# A helical minibinder on ribosomal RNA methyltransferase H

The surface covered by the binder was a largely nonpolar stretch of helices, bordered by a loop and a few charged side chains. It belonged to ribosomal RNA large subunit methyltransferase H from Nitrospirota.

Target sequence: MAYKKKIRILWVGKTREGYLQAGIDRYTGLLKHHADLQIKTIREERGCKDRNLAIKKEGERILRAVDGDFILLSERGILLDSLKFAELLDRRERLTFVLGGPFGVDRPVYEGAEMVLSLSPLTFTHEMSRLILLEQLYRAFTIIKGKGYHY

Starting binder, 68 residues: QSAEEQQMELMRRIFENLFAGADDEKSLEILKKLLRALRKQFGDSPRIQELIQSMLEEVEKAQEELSQ

Backbone model:
């Protein structure tokens, strides 16, 4: 029996750059053939003078919104190549990814994560990282689909 | 494979997937904005700058073909 994988992505704040939203929409469309994809925008704590308090409140919202285990994406995470990332995806029926806001996430979110990953040696803006994740997911499904040619 | 080559492959994949879906003037302009943002993100490599310039030229050619 074949199951369509469930992928949840949580990220903090709206995507404000129209060209990024267009890229996100394109890859979301490509991904719908491979997975049941849900994207949830966590409310950003804007206007707070205390950056640490803002990040803490955002972290509390993240932890309330996750349902079970999750993978945190962070430039400080373990770098996985595309084959390893595809293997991670292939072995699971369900994955939840979390991306923080412009200033990252607080310690409880790091400590609550099943795994902390980086998908590139490069540092991206938090909004660009959304597009990069979707592209890497699409590539991972392409690798899974072609798995019989390379081992 | 170098970090630069990985960056170039990433950009090629993004470009190919977005360009394939870009069939009107608005979508081509949006793609050019994305390419300029990627250029800024990866700014210091002559090879990456040359790659992105070639992608921009390909989009501009498509824009010219639409206007004919």
């Amino acid at each position: 029996m074949a199951y369509k994988k469930k992928i949840r992505i949580l990220w903090v704040g709206k995507t404000r750059e129209g060209y990024l939203q267009a890229g996100i929409d394109r890859y979301t469309g490509l991904l719908k053939h491979h997975a049941d994809l849900q994207i949830k925008t966590i409310r950003e704590e804007r206007g707070c003078k205390d950056r640490n308090l803002a990040i803490k409140k955002e972290g509390e919202r993240i932890l309330r919104a996750v349902d079970g285990d999750f993978i945190l994406l962070s430039e400080r995470g373990i770098l996985l190549d595309s084959l390893k990332f595809a293997e991670l995806l292939d072995r699971r029926e369900r994955l939840t990814f979390v991306l923080g806001g412009p200033f990252g996430v607080d310690r409880p979110v790091y400590e609550g994560a099943e795994m902390v990953l980086s998908l590139s040696p490069l540092t991206f803006t938090h909004e660009m990282s959304r597009l990069i994740l979707l592209e890497q997911l699409y590539r991972a499904f392409t690798i899974i689909k072609g798995k019989g040619y390379h081992y | 494979q170098s970090a630069e080559e990985q960056q170039m492959e990433l950009m090629r994949r993004i470009f190919e997937n977005l360009f394939a879906g870009a069939d009107d003037e608005k979508s081509l302009e949006i793609l050019k904005k994305l390419l300029r943002a990627l250029r800024k993100q990866f700014g210091d490599s002559p090879r990456i700058q040359e790659l992105i310039q070639s992608m921009l030229e390909e989009v501009e050619k498509a824009q010219e073909e639409l206007s004919q």

The binder's first helix ran from target L122 in the loop, past I132, E135 and R139, to R26, Y27 and L30. Its second helix lay over target Y19, L131 and M128 and returned to the loop at T123 and F124. All structures and binding effects described here came from computational prediction, not laboratory measurement. Each mutant was made from, and compared with, the best design up to that point, called the parent.

## The end of the second helix

The first mutant, F42Y, altered a binder ring that rested on target L122 and F124 just beyond the second helix. With this substitution, the modelled association seemed to deteriorate. Tyrosine kept both contacts, but binder Q41 lost its packing against target F124. The added hydroxyl may have been poorly accommodated beside these nonpolar side chains.

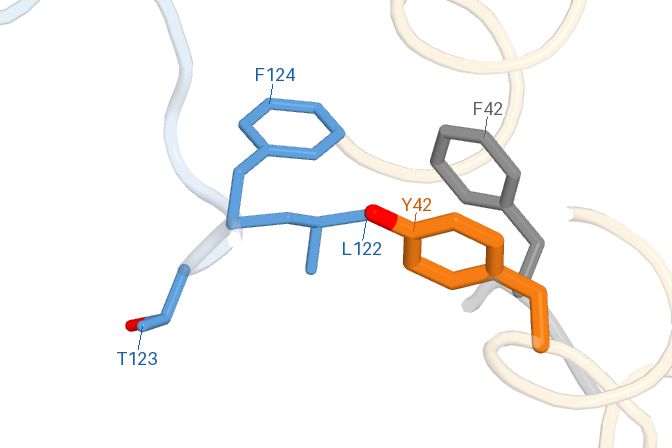
F42Y beside target L122, T123 and F124, with the old side chain gray, the new one orange and target residues blue. Here and below, any dashes link polar atoms that lie close in one sampled model; some don't hold up in repeat predictions, and the text doesn't count them.

A37G removed the binder methyl group that lay against target Y19. The mutant was predicted to grip the target about as tightly as the parent, which was retained. Glycine only grazed Y19, and the pose shifted: the first helix gained contacts with target L122, F124 and Y138 while losing some with E135, R26 and L30. These changes may have roughly cancelled.

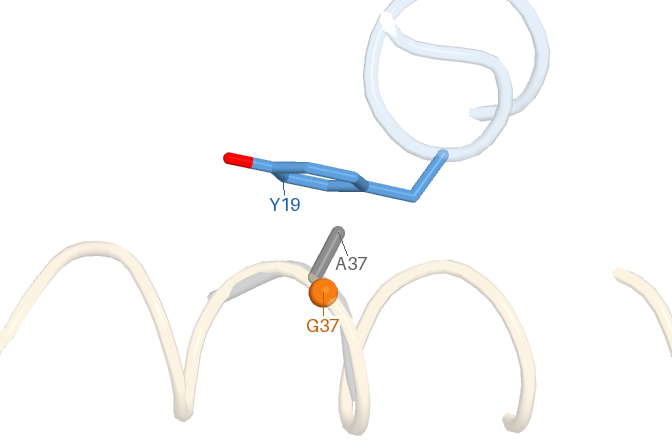
A37G near target Y19, with the old binder superimposed on the new pose.

## Along the first helix

Q6M and I14K were introduced together. Binder Q6 had no steady partner, whereas I14 lay against target E135. Predicted binding deteriorated sharply, and the complex could not be modelled with confidence. Although lysine might seem a natural partner for glutamate, it may have placed a charge where nonpolar packing was needed. The separate effects of the two substitutions remained unknown.

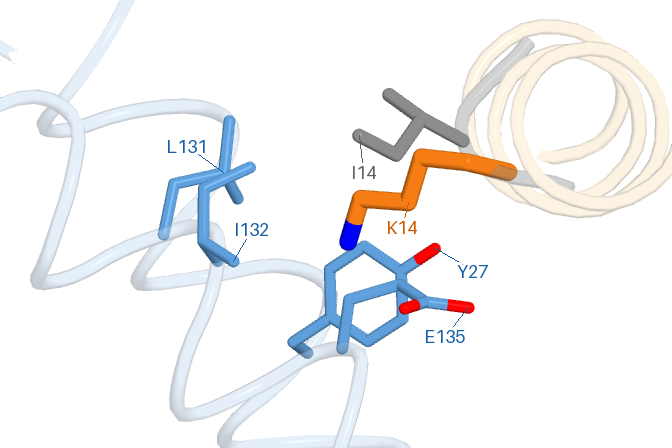
I14K near target Y27, L131, I132 and E135, with the mutant superimposed on the parent's pose.

L10F enlarged a binder side chain that touched target I132 and E135. The mutant's affinity was estimated to be lower than the parent's. In a shifted pose, the ring lay against the target loop, from L119 to L122 and at F124. Binder R13 lost its packing on target E135, and binder N17 its hydrogen bonds with target R26 and Y27. The ring probably did not fit the leucine's place, and its new contacts apparently failed to compensate.

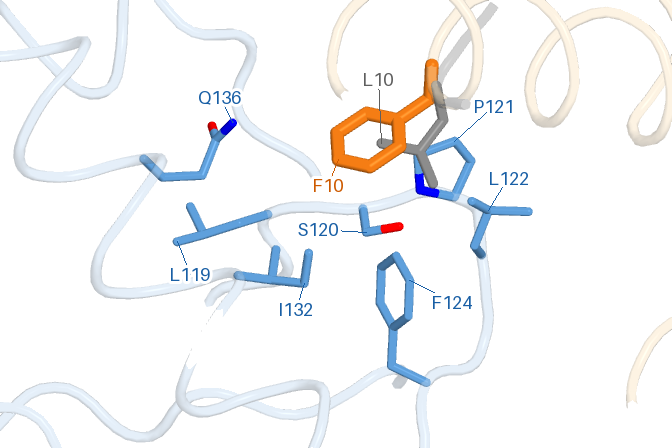
L10F among target L119 to L122, F124, I132 and Q136, with the old binder superimposed on the new pose.

N17I replaced a binder asparagine that made a backbone hydrogen bond with target R26, hydrogen-bonded to Y27 and packed against Y27 and L30. The modelled association appeared much weaker. Isoleucine retained only the packing on Y27, and binder L34 lost touch with target L131. A branched hydrocarbon probably suited this site poorly, having no polar group to offer.

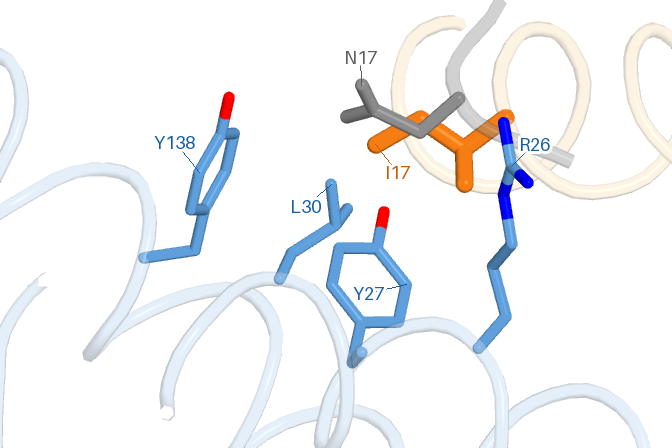
N17I beside target R26, Y27, L30 and Y138.

## Both helices and the target loop

L34G and Q41L changed the second helix together. Binder L34 had packed against target Y19 and L131, while Q41 had hydrogen-bonded to the backbone of target T123 and touched F124. The mutant was expected to grip more loosely than the parent. Glycine scarcely reached Y19, and leucine settled against target M128 without the hydrogen bond. Lost packing, the lost bond or glycine's weak helix propensity could each have contributed.

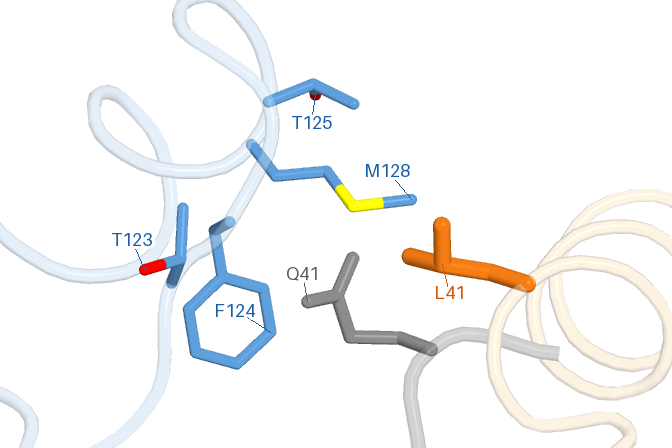
Q41L beside target T123, F124, T125 and M128.

R13L replaced a first-helix arginine that formed a salt bridge with target E135 and packed against both E135 and the like-charged R139. Predicted binding fell far below that of the parent, and no reliable pose emerged. The salt bridge probably mattered more than any repulsion from R139, and leucine could not pair with the carboxylate.

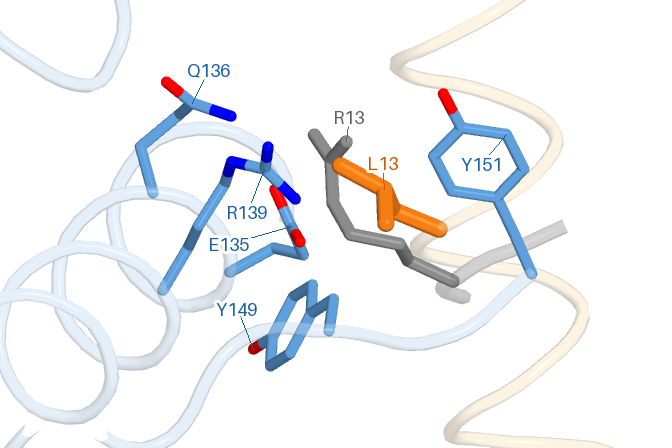
R13L near target E135, Q136, R139, Y149 and Y151.

Q6R placed a positive charge early in the first helix, where the glutamine had no consistent target contact. The estimated affinity was lower than the parent's. Arginine merely brushed target P121, and the contacts offered no clear explanation for the decline.

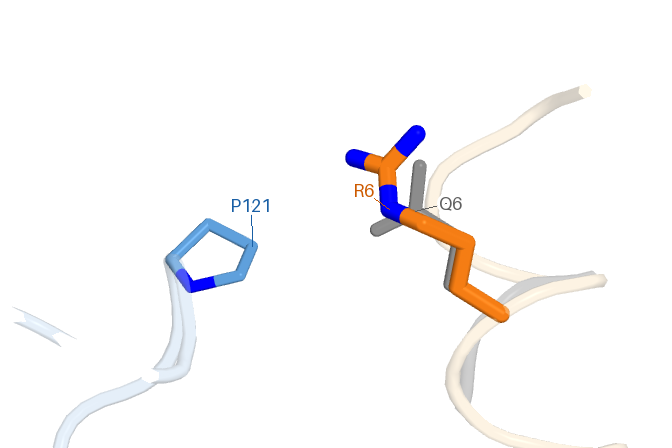
Q6R near target P121.

L38F put an aromatic ring in place of a second-helix leucine that packed against target M128. The modelled association seemed to improve, and this mutant became the parent. The immediate contacts did not explain the gain, since phenylalanine only grazed M128 and binder L34 lost its contact with target L131. Models of later designs placed the ring against target F124, M128, L131 and I132, suggesting that it filled a nonpolar patch more fully.

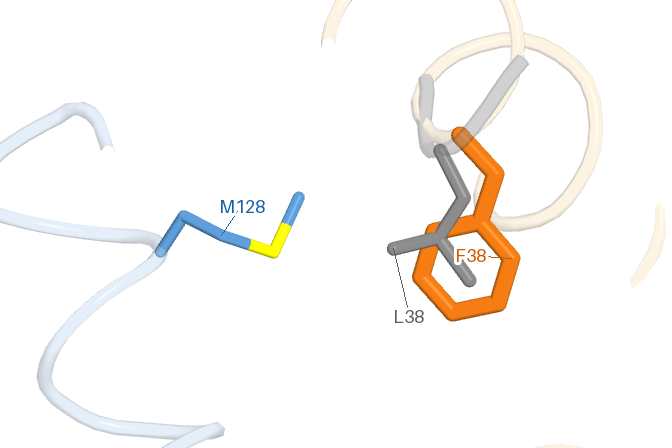
L38F beside target M128.

## Around target R26 and Y19

N17E put an acid in place of the binder asparagine that hydrogen-bonded with target R26 and Y27. The predicted grip was about as tight as that of the parent, which was kept. Glutamate preserved the backbone hydrogen bond with R26, packed against R26, Y27 and L30, and formed a salt bridge with R26, but lost the hydrogen bond to Y27. One polar interaction apparently stood in for another, an exchange unavailable to isoleucine.

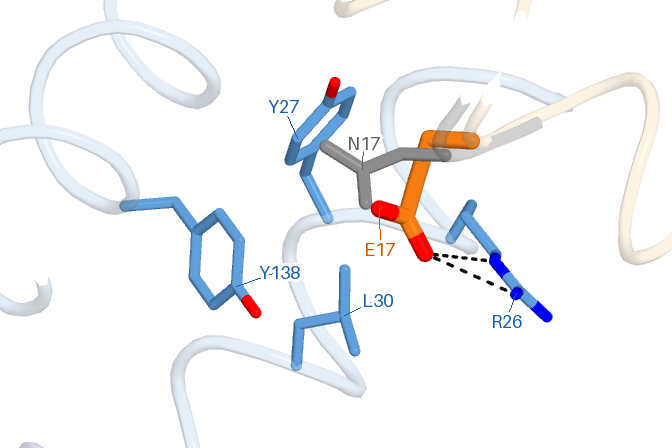
N17E beside target R26, Y27, L30 and Y138.

A20T and L34D were combined in the next mutant. Binder A20 had only skimmed target R26, and L34 had rested on target Y19. Computed binding deteriorated severely, leaving no trustworthy pose. A carboxylate in a nonpolar contact was a plausible cause, because burying a charge means stripping away its water. Threonine also favors helices less than alanine does, so neither substitution could be singled out.

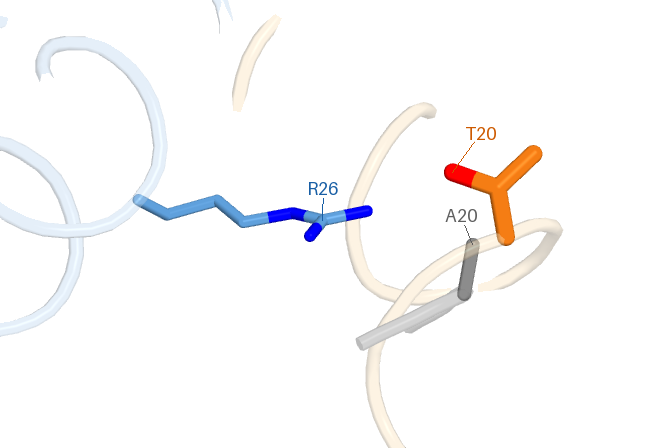
A20T near target R26, with the mutant superimposed on the parent's pose.

## The target loop and the E135 region

Q41H was paired with S67A. Binder Q41 hydrogen-bonded to the backbone of target T123 and now packed against both F124 and M128, while S67, in the third helix, had no stable target contact. The mutant's affinity was estimated to be higher than the parent's, and both substitutions were carried forward. Histidine kept the glutamine's interactions, and A67 stayed clear of the target. Binder A3 gained a contact with target P121, as did binder L10 and F38 with target F124. The imidazole may have fitted the loop better, or alanine may have steadied its helix; the two were not tested separately.

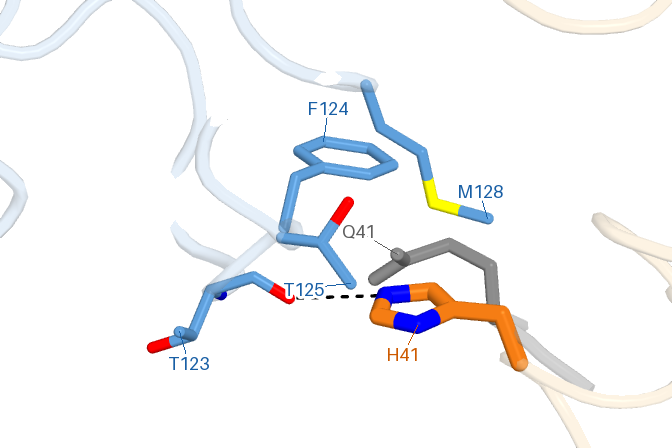
Q41H beside target T123, F124, T125 and M128.

R13K kept the positive charge at a binder position that paired with target E135, packed against E135 and R139, and by now made a backbone hydrogen bond with Y27. The modelled association appeared to deteriorate greatly. Lysine made only glancing contact with these residues and formed no salt bridge, while binder F38 lost its packing on target L131 and I132. Taken with R13L, this suggested that the site needed arginine's reach and broad guanidinium group as well as its charge.

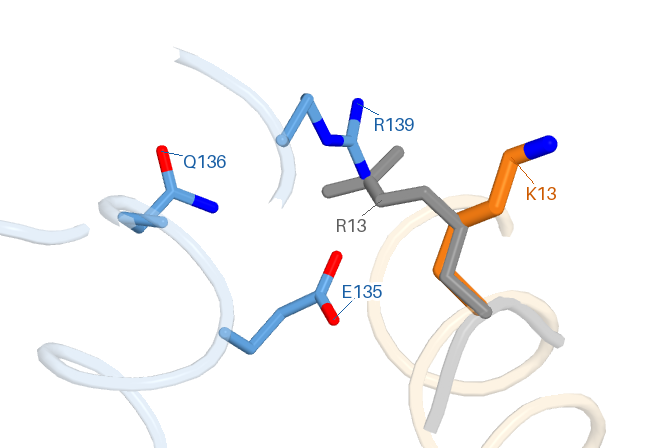
R13K near target E135, Q136 and R139.

Q7V replaced a first-helix glutamine that lay against target L122. The mutant was predicted to hold the target more tightly than the parent did, and it became the new parent. Valine maintained the L122 contact, and binder Q6 now packed against target P121. A compact nonpolar group probably matched the leucine better than an amide had.

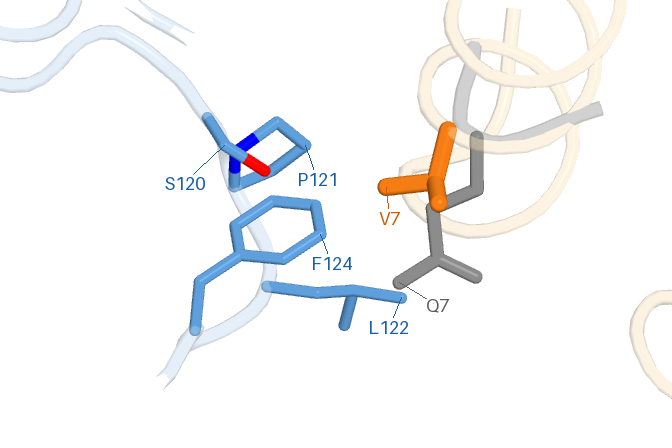
Q7V beside target S120, P121, L122 and F124.

N17W and H41L together changed the binder residues that hydrogen-bonded with target R26 and Y27 and with the T123 backbone, respectively. Predicted binding dropped steeply relative to the parent. Tryptophan packed against target Y27, L30 and Y138, and leucine against F124 and M128, but the hydrogen bonds at both positions disappeared. Nonpolar contact apparently could not replace them, in keeping with N17I, although each substitution's share was unresolved.

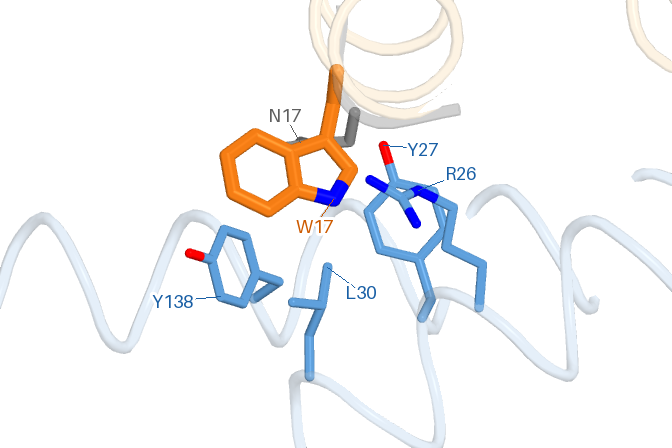
N17W beside target R26, Y27, L30 and Y138.

F42L shrank the binder side chain that rested on target L122 and F124. Its estimated affinity was close to the parent's, and the substitution was not adopted. Leucine kept the F124 contact but gave up L122. Considered alongside F42Y, this suggested that nonpolar character mattered more here than an aromatic ring.

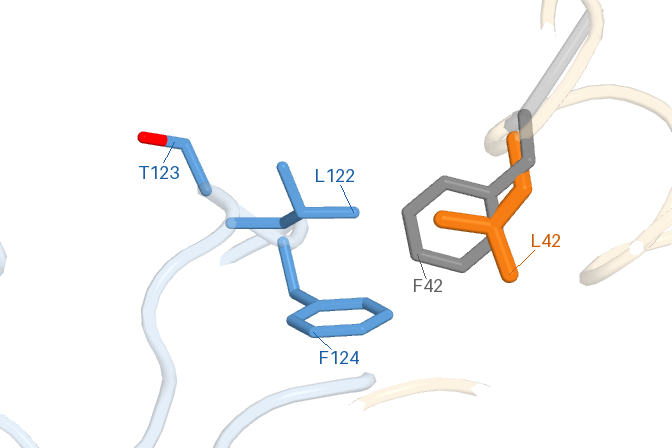
F42L beside target L122, T123 and F124.

## The interface as a whole

The best design carried Q7V, L38F, Q41H and S67A. It was predicted to bind far better than the starting binder, and its interface was modelled with confidence.

Final binder: QSAEEQVMELMRRIFENLFAGADDEKSLEILKKLLRAFRKHFGDSPRIQELIQSMLEEVEKAQEELAQ

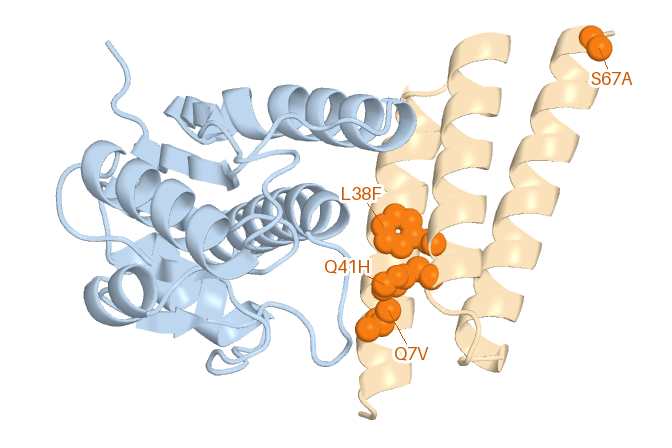
The final complex, with the target pale blue, the binder pale orange and side chains that differ from the start shown as orange spheres.

The predictions favored a nonpolar contact surface with precisely placed polar partners. On the binder, they favored valine at 7 against target L122, leucine at 10 against I132 and E135, phenylalanine at 38 over the M128 patch, and phenylalanine or leucine at 42 against F124. Binder I14 and L34 seemed best left nonpolar, though both were changed only in double mutants.

Among the polar positions, the models preferred arginine at binder 13 opposite target E135, and asparagine or glutamate at 17 beside target R26 and Y27. Position 41 appeared to need a hydrogen-bonding partner for the target T123 backbone, supplied by histidine in the best design. The predictions argued against trading these polar side chains for hydrophobic ones, and against lysine at 13, phenylalanine at 10, arginine at 6 and tyrosine at 42.